The target is a CENP-V/GFA domain-containing protein from Chaetothyriales.

Target sequence: MPSGSCFCGNIKVEYTGDPAMTALCHCADCRKISGGLYSYNIVVPSSNFTVSDGTPKEISKTADSGKTIINGFCPECGTTLYRYGDSFGGKDGMRIIKAGILDDVGVINSNKPGVELFAPERVKWVASVDGAAQKEAM

Starting minibinder: GKKSYKEILLEVIKIIKEEGISDQMEELYEIVKKIDNDKDLYYILKFMLKLYEDFNIEELKEIKRKYGLN

Co-folded model of the target and the binder:
Amino acid sequence: MPSGSCFCGNIKVEYTGDPAMTALCHCADCRKISGGLYSYNIVVPSSNFTVSDGTPKEISKTADSGKTIINGFCPECGTTLYRYGDSFGGKDGMRIIKAGILDDVGVINSNKPGVELFAPERVKWVASVDGAAQKEAM
Amino acid sequence: GKKSYKEILLEVIKIIKEEGISDQMEELYEIVKKIDNDKDLYYILKFMLKLYEDFNIEELKEIKRKYGLN
Repeated sequence: MPSGSCFCGNIKVEYTGDPAMTALCHCADCRKISGGLYSYNIVVPSSNFTVSDGTPKEISKTADSGKTIINGFCPECGTTLYRYGDSFGGKDGMRIIKAGILDDVGVINSNKPGVELFAPERVKWVASVDGAAQKEAM
Repeated sequence: GKKSYKEILLEVIKIIKEEGISDQMEELYEIVKKIDNDKDLYYILKFMLKLYEDFNIEELKEIKRKYGLN
């Protein structure tokens, strides 16, 4: 059962089953949230996702489409752990795990992205993932 | 006739696989076969249809119309 934690260790998450999707997202919001050049995402149904320790804080943002997206993060260290929102079925739909937080790199190595979102916004010296769908937007 | 969300989602995955857009579709097909929760299958189906709508795949448009998944 894959698990992960925030930088300070106060919040722990886990998921069951296999991911429904793995993705890189190159949009500016994802760069700001991650502090890196893109986000790496494992997407699972909410029924397969659990906050197993600690209490994340949630903050909402309204996207340009008018749809709401929620970020779950550690209020002590700032690590973003997951997202959900209207475009993904809301609270009962999908959970988007910021999968760089997973403790076992073997899980990350086994989950090559199948999709790159906002591919035109990819930083020019970052190579695309072979075999991944290249999307203009989300 | 009426199809379950699993049957519809498996059909969607096959259509996307034949377009050659992502190499993950064979694996996803096997994953979906193991999912028994209809609510999960519904949300995955809606997510997949939304994710691939930009590719303008006519067979997916027909599925959306046929099953009221717009």

All structures and binding effects described here are a model's predictions, and none has been measured.

## Variant 1: S22Y+F47V+D54Q

S22Y+F47V+D54Q is predicted to weaken binding relative to the starting design, which remains the reference. In the reference, binder Phe47 on helix 3 lies against target Met21, Val43, Phe88 and Met94. Binder Ser22 hydrogen-bonds to the target's Gly114 backbone, and Asp54 forms a salt bridge with target Lys135. Valine may underfill the hydrophobic patch, and glutamine lacks the charge, but the variant has no reliable pose to confirm either idea.

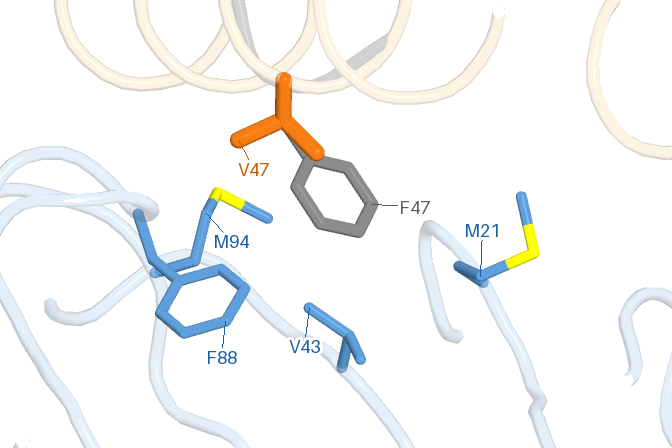
F47V, overlaid on the reference pose near target Met21, Val43, Phe88 and Met94, with the old side chain gray, the new one orange and target residues blue. Each close-up shows one of several predicted models, with close polar atoms joined by dashes; some don't hold up in repeat predictions, and the text doesn't count them.

## Variant 2: I31D+K39S+D40N

Predicted binding is reduced by I31D+K39S+D40N, and the binder's placement becomes uncertain. Binder Ile31, on helix 2, touches target Asp18, so an aspartate here could be repelled. K39S removes the charge that pairs with target Asp92. D40N is milder, keeping the shape of a residue that meets target Pro45 and hydrogen-bonds to Ser47.

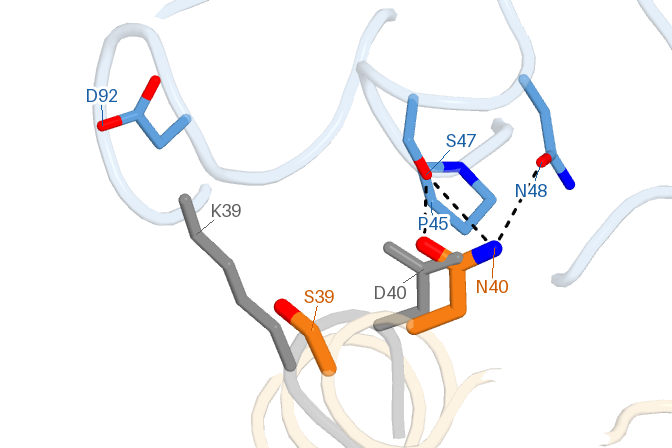
D40N and K39S beside target Pro45, Ser47, Asn48 and Asp92.

## Variant 3: I21L+Q24L+D40M

I21L+Q24L+D40M gives a predicted loss, with no dependable bound structure. Binder Gln24 hydrogen-bonds to target Thr22 and the Lys112 backbone, and Asp40 to target Ser47. Hydrophobic side chains cannot replace those bonds. Binder position 21 holds target Ala133 backbone to backbone, which leucine could also do.

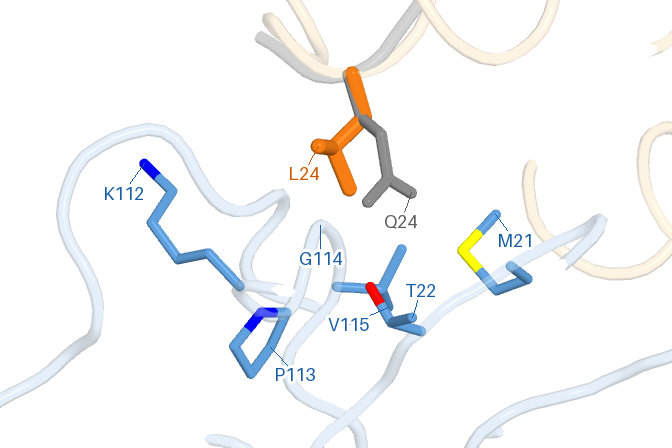
Q24L, overlaid on the reference pose near target Thr22, Lys112 and Gly114.

## Variant 4: D23S+N37Y+I44R

With D23S+N37Y+I44R, predicted binding is reduced and the model cannot settle on a pose. Binder Ile44 sits among target Ala20, Pro45 and Met94, a nonpolar setting that probably suits a long, charged arginine poorly. D23S also gives up a salt bridge to target Lys112, while binder Asn37 only grazes target Ser47.

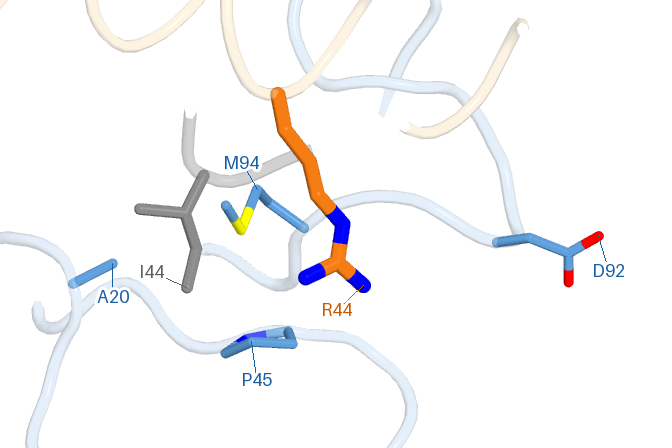
I44R among target Ala20, Pro45, Asp92 and Met94.

## Variant 5: K34Q+Y43T+F55Y

K34Q+Y43T+F55Y is predicted to weaken binding and leaves the pose unresolved. Binder Tyr43 covers the target loop at Gly89, Asp92 and Gly93, and a small, polar threonine may cover too little. Binder Phe55 rests against target Lys135, and Lys34 has no lasting partner. Any of the edits could contribute.

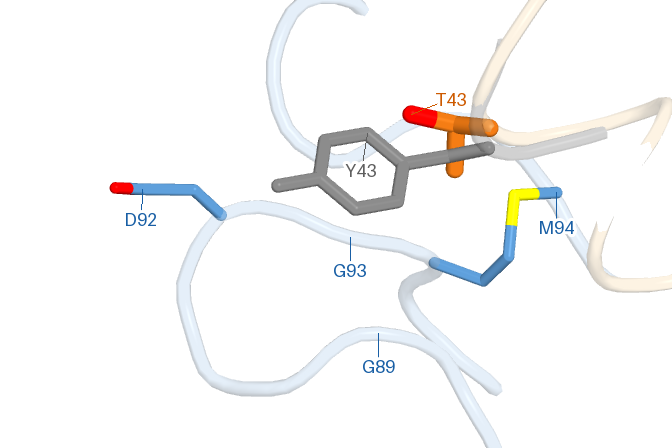
Y43T next to target Gly89, Asp92, Gly93 and Met94.

## Variant 6: I21L+Y43I+Y52F

I21L+Y43I+Y52F brings a large predicted gain and becomes the reference. Binder Ile43 keeps target Gly93 but trades Gly89 and Asp92 for Pro45 and Met94, good partners for an aliphatic side chain. Binder Phe52 reaches target Met21, whereas tyrosine only brushed Ala133. Leu21 keeps the backbone bond to target Ala133.

Binder Gln24 and Met48 also gain contact with target Met21, and Gln24 bonds to the Thr22 backbone, although the salt bridge from Asp23 to target Lys112 goes. Better burial of the target's methionines is a plausible explanation, but no single edit can take the credit.

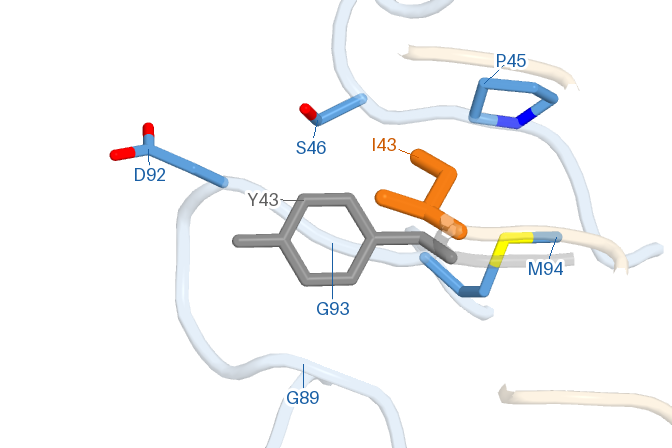
Y43I near target Pro45, Gly89, Asp92, Gly93 and Met94.

## Variant 7: L28F+F55L

L28F+F55L causes a large predicted loss, without a trustworthy pose. Binder Leu28 lies against target Ala20, where a rigid ring may fit badly. At the end of helix 3, leucine offers less surface than Phe55 to target Ala133 and Lys135.

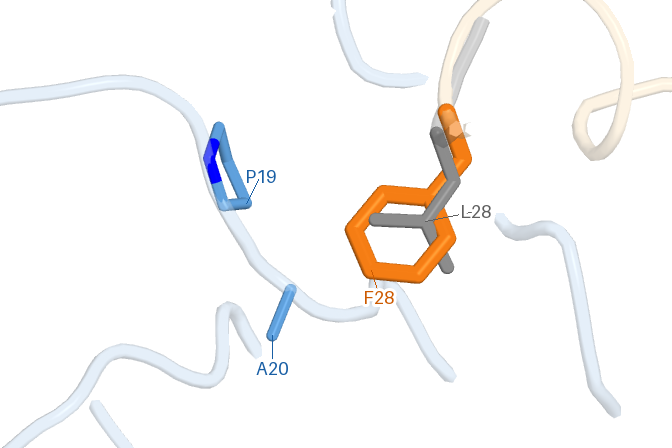
L28F beside target Pro19 and Ala20.

## Variant 8: Q24V+L28I

Predicted binding is sharply reduced by Q24V+L28I, and the docking is uncertain. Binder Gln24 hydrogen-bonds to target Thr22 and Gly114, and valine has no polar group to offer them. Both new residues also branch at the beta carbon, which helices tolerate less well, so helix 2 and its contact with target Ala20 may suffer.

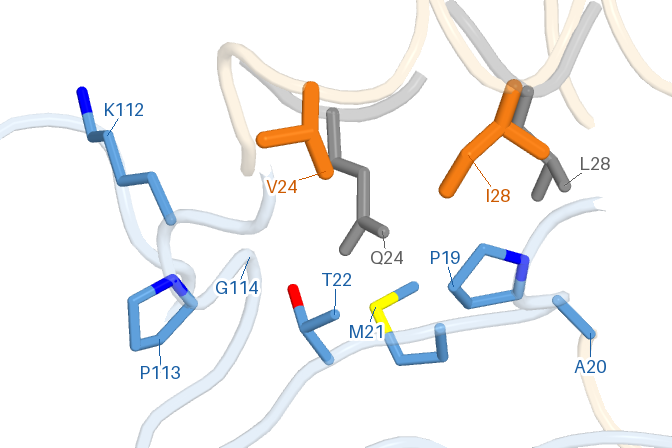
Q24V and L28I near target Ala20, Met21, Thr22 and Gly114.

## Variant 9: K50R+F52H+D54L

K50R+F52H+D54L is predicted to weaken binding greatly, and no convincing complex emerges. Leucine cannot make binder Asp54's salt bridge to target Lys135, and histidine is a more polar neighbor than Phe52 for target Met21. K50R keeps the charge beside target Phe88 but adds bulk.

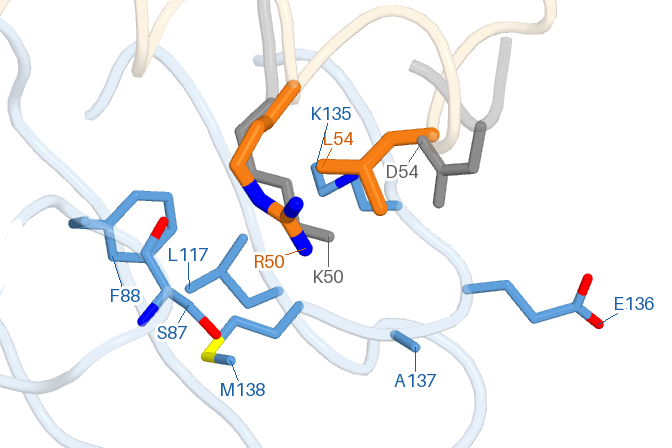
D54L and K50R, overlaid on the reference pose near target Ser87, Phe88 and Lys135.

## Variant 10: L28A+F47W

A large predicted loss follows L28A+F47W, with the binder's position left in doubt. Alanine shortens the binder's reach toward target Ala20. Tryptophan may overfill the space that Phe47 occupies between target Met21, Val43, Phe88 and Met94: keeping a residue aromatic does not guarantee a fit.

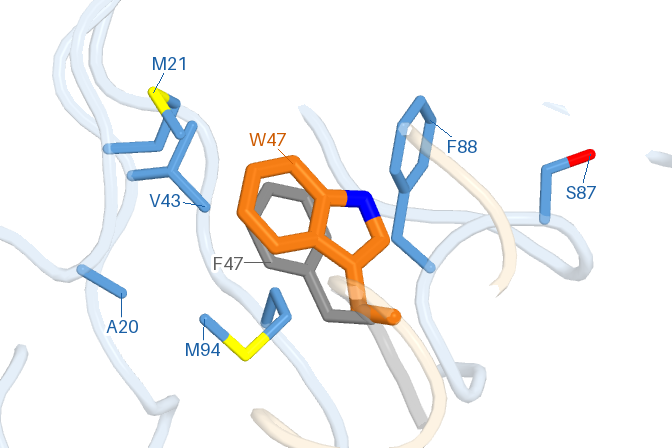
F47W among target Met21, Val43, Phe88 and Met94.

## Variant 11: L21Y+F47I+D54Y

L21Y+F47I+D54Y strongly reduces predicted binding and yields no reliable pose. Isoleucine lacks the flat face of binder Phe47, Tyr54 lacks the charge for target Lys135, and Tyr21 adds bulk near target Ala133. Smaller and larger replacements for Phe47 have now accompanied losses, which suggests a need for its shape, though other edits were always present.

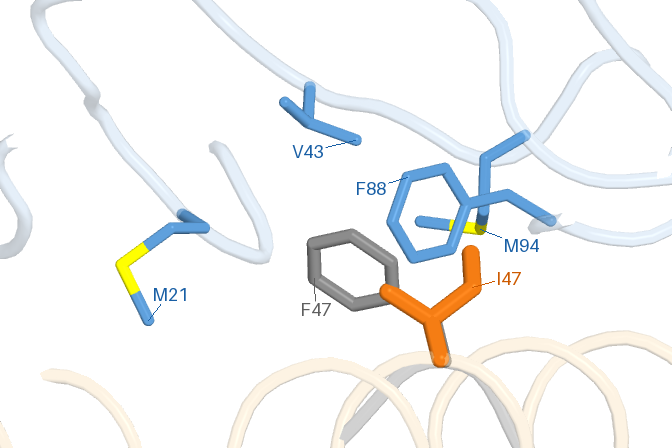
F47I, overlaid on the reference pose among target Met21, Val43, Phe88 and Met94.

## Variant 12: I44M+F52Y+D54H

For I44M+F52Y+D54H, predicted binding is much reduced and the pose is unclear. Once more the binder loses its acid opposite target Lys135. F52Y restores the tyrosine that did not engage target Met21 in the starting design, and flexible methionine may fit target Ala20, Pro45 and Met94 less snugly than Ile44.

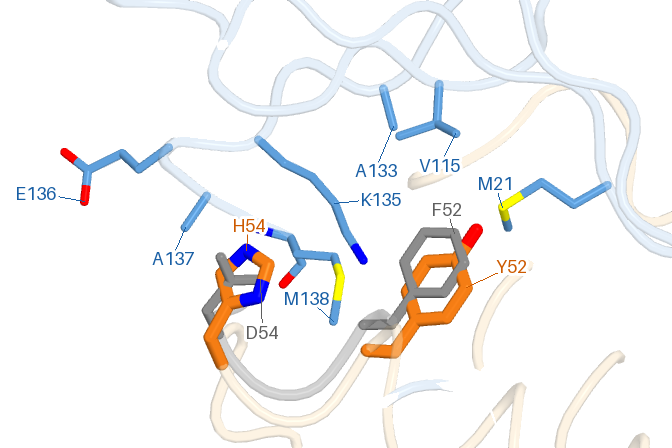
D54H and F52Y near target Met21, Ala133 and Lys135.

## Variant 13: D40N+K50E

D40N+K50E is predicted to strengthen binding and becomes the reference. Binder Asn40 keeps target Pro45 and Ser47 and adds a hydrogen bond to Asn48; unlike aspartate, its amide can donate as well as accept. D40N was therefore perhaps not the problem in variant 2.

Binder Lys50 only leaned on target Phe88. Glu50 also touches Ser87, bonds to the Phe88 backbone and forms a salt bridge with target Lys67. Nearby, binder Phe47 picks up target Ala20, and Leu51 picks up Phe88. Either edit could drive the gain.

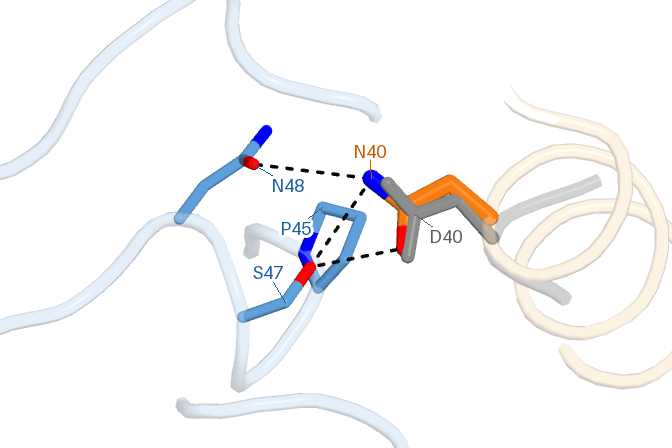
D40N beside target Pro45, Ser47 and Asn48.

## Variant 14: L28K+I31N+M48Y

Predicted binding is improved by L28K+I31N+M48Y, which becomes the reference. Binder Lys28 keeps leucine's contact with target Ala20 and adds a hydrogen bond to the Pro19 backbone. Tyr48 keeps methionine's contact with target Met21, touches Ala20 and bonds to its backbone. Both side chains pair a nonpolar body with a polar tip, which probably suits this exposed stretch of main chain. Asn31 still touches target Asp18.

Elsewhere, binder Asp23 regains its salt bridge to target Lys112, and Leu51 meets Val115. Binder Gln24 leaves target Met21 and Thr22 and bonds to the Lys112 backbone.

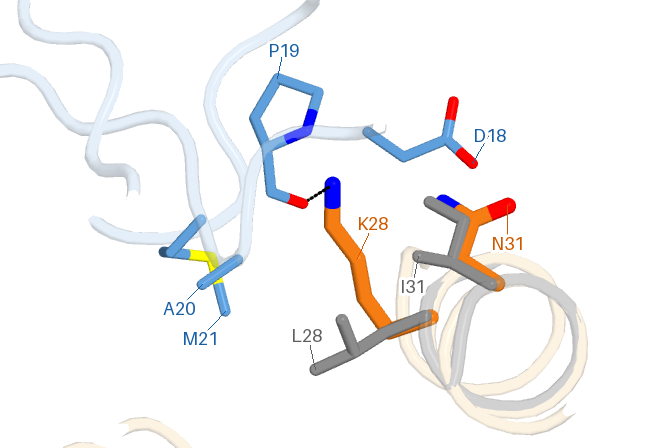
L28K and I31N along target Asp18, Pro19, Ala20 and Met21.

## Variant 15: M25W+N40I+I43M

M25W+N40I+I43M produces a predicted loss. Binder Trp25 meets target Met21, which Met25 only skimmed, but Ile40 gives up the hydrogen bonds to target Ser47 and Asn48. Met43 exchanges target Met94 for Pro45. Binder Lys28 shifts from target Pro19 and Ala20 to Met21, and Gln24 loses target Gly114. The added hydrophobic surface apparently fails to repay these losses.

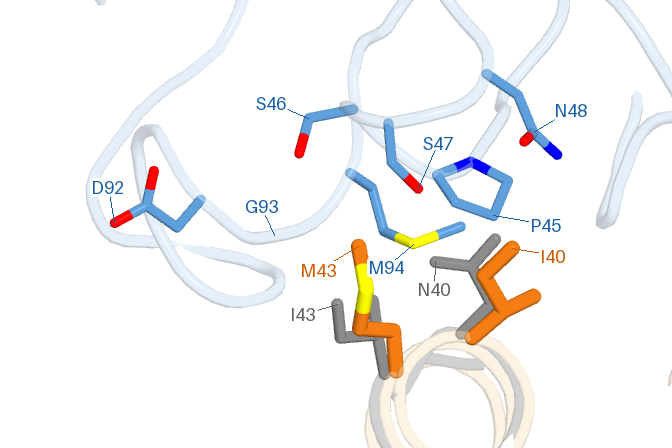
I43M and N40I near target Pro45, Ser47, Asn48, Gly93 and Met94.

## Variant 16: S22N+I43Y+E50K

S22N+I43Y+E50K leaves predicted binding essentially unchanged, so the reference stays. Binder Asn22 keeps the bond to target Gly114 and adds contact with Ala132 and Ala133. Tyr43 returns to target Gly89, Asp92 and Gly93, while Lys50 loses target Ser87 and the Phe88 backbone bond. Binder Gln24, Lys28 and Leu51 also shed contacts. Asn22 may compensate, or Ile43 and Glu50 may matter less than the earlier gains suggest.

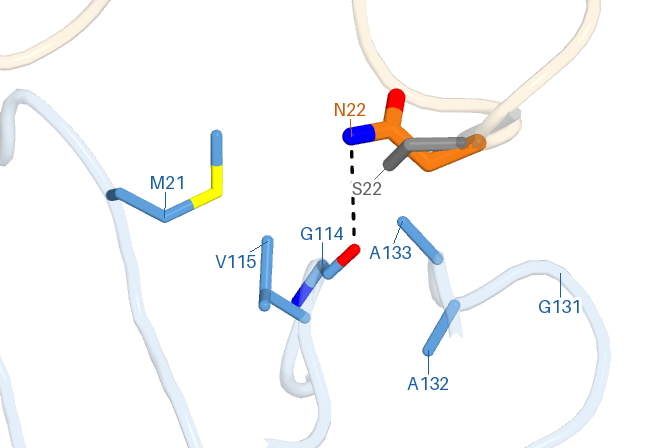
S22N near target Gly114, Ala132 and Ala133.

## Variant 17: N37S+I43V+F55Y

With N37S+I43V+F55Y, predicted binding is about the same, and the edits are not kept. Binder position 37 has no regular partner before or after. Val43 retains target Gly93 and Met94 and adds Pro45. Tyr55 stays against target Lys135 and bonds to the Gln134 backbone, while binder Phe52 loses target Met21. These changes may simply offset one another.

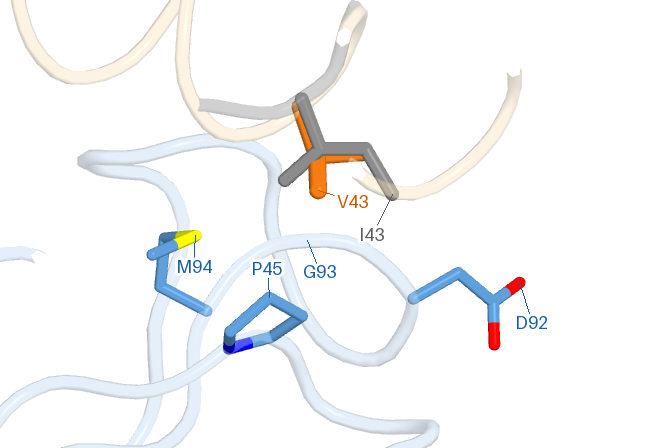
I43V beside target Pro45, Gly93 and Met94.

## What the target asks of a binder

The best design is variant 14, carrying I21L+L28K+I31N+D40N+Y43I+M48Y+K50E+Y52F. It has a confidently modelled interface and a large predicted gain over the start.

Final sequence: GKKSYKEILLEVIKIIKEEGLSDQMEEKYENVKKIDNDKNLYIILKFYLELFEDFNIEELKEIKRKYGLN

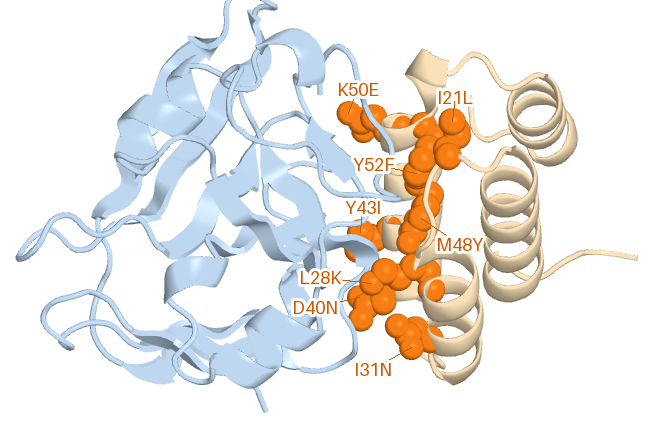
The final complex, with the target pale blue, the binder pale orange and side chains that differ from the start as orange spheres.

The predictions favor a hydrophobic face on binder helix 3. Phe47 is at its center, and together with Ile44, Tyr48, Leu51 and Phe52 it covers target Ala20, Met21, Val43, Pro45, Phe88, Met94 and Val115. Binder position 43 is more permissive, with isoleucine, valine or tyrosine in similarly ranked designs, and position 55 appears to accept phenylalanine or tyrosine.

Around that face, the predictions favor polar groups with specific partners. Binder Lys28 and Tyr48 bond to the backbone of target Pro19 and Ala20, Asn40 to target Ser47 and Asn48, and Glu50 to the target's Phe88 backbone, although its Lys67 salt bridge does not persist. Binder residues 21 to 24 hold target Lys112, Gly114, Gly131 and Ala133, largely through the target's main chain. Salt bridges join binder Asp23, Lys34 and Asp54 to target Lys112, Asp18 and Lys135, respectively.

The predictions argue against resizing binder Phe47, replacing Ile44 with a long side chain, making positions 24 or 40 hydrophobic, and removing the charge of Asp54. Because edits always came in groups, each of these preferences is an inference from the pattern across variants.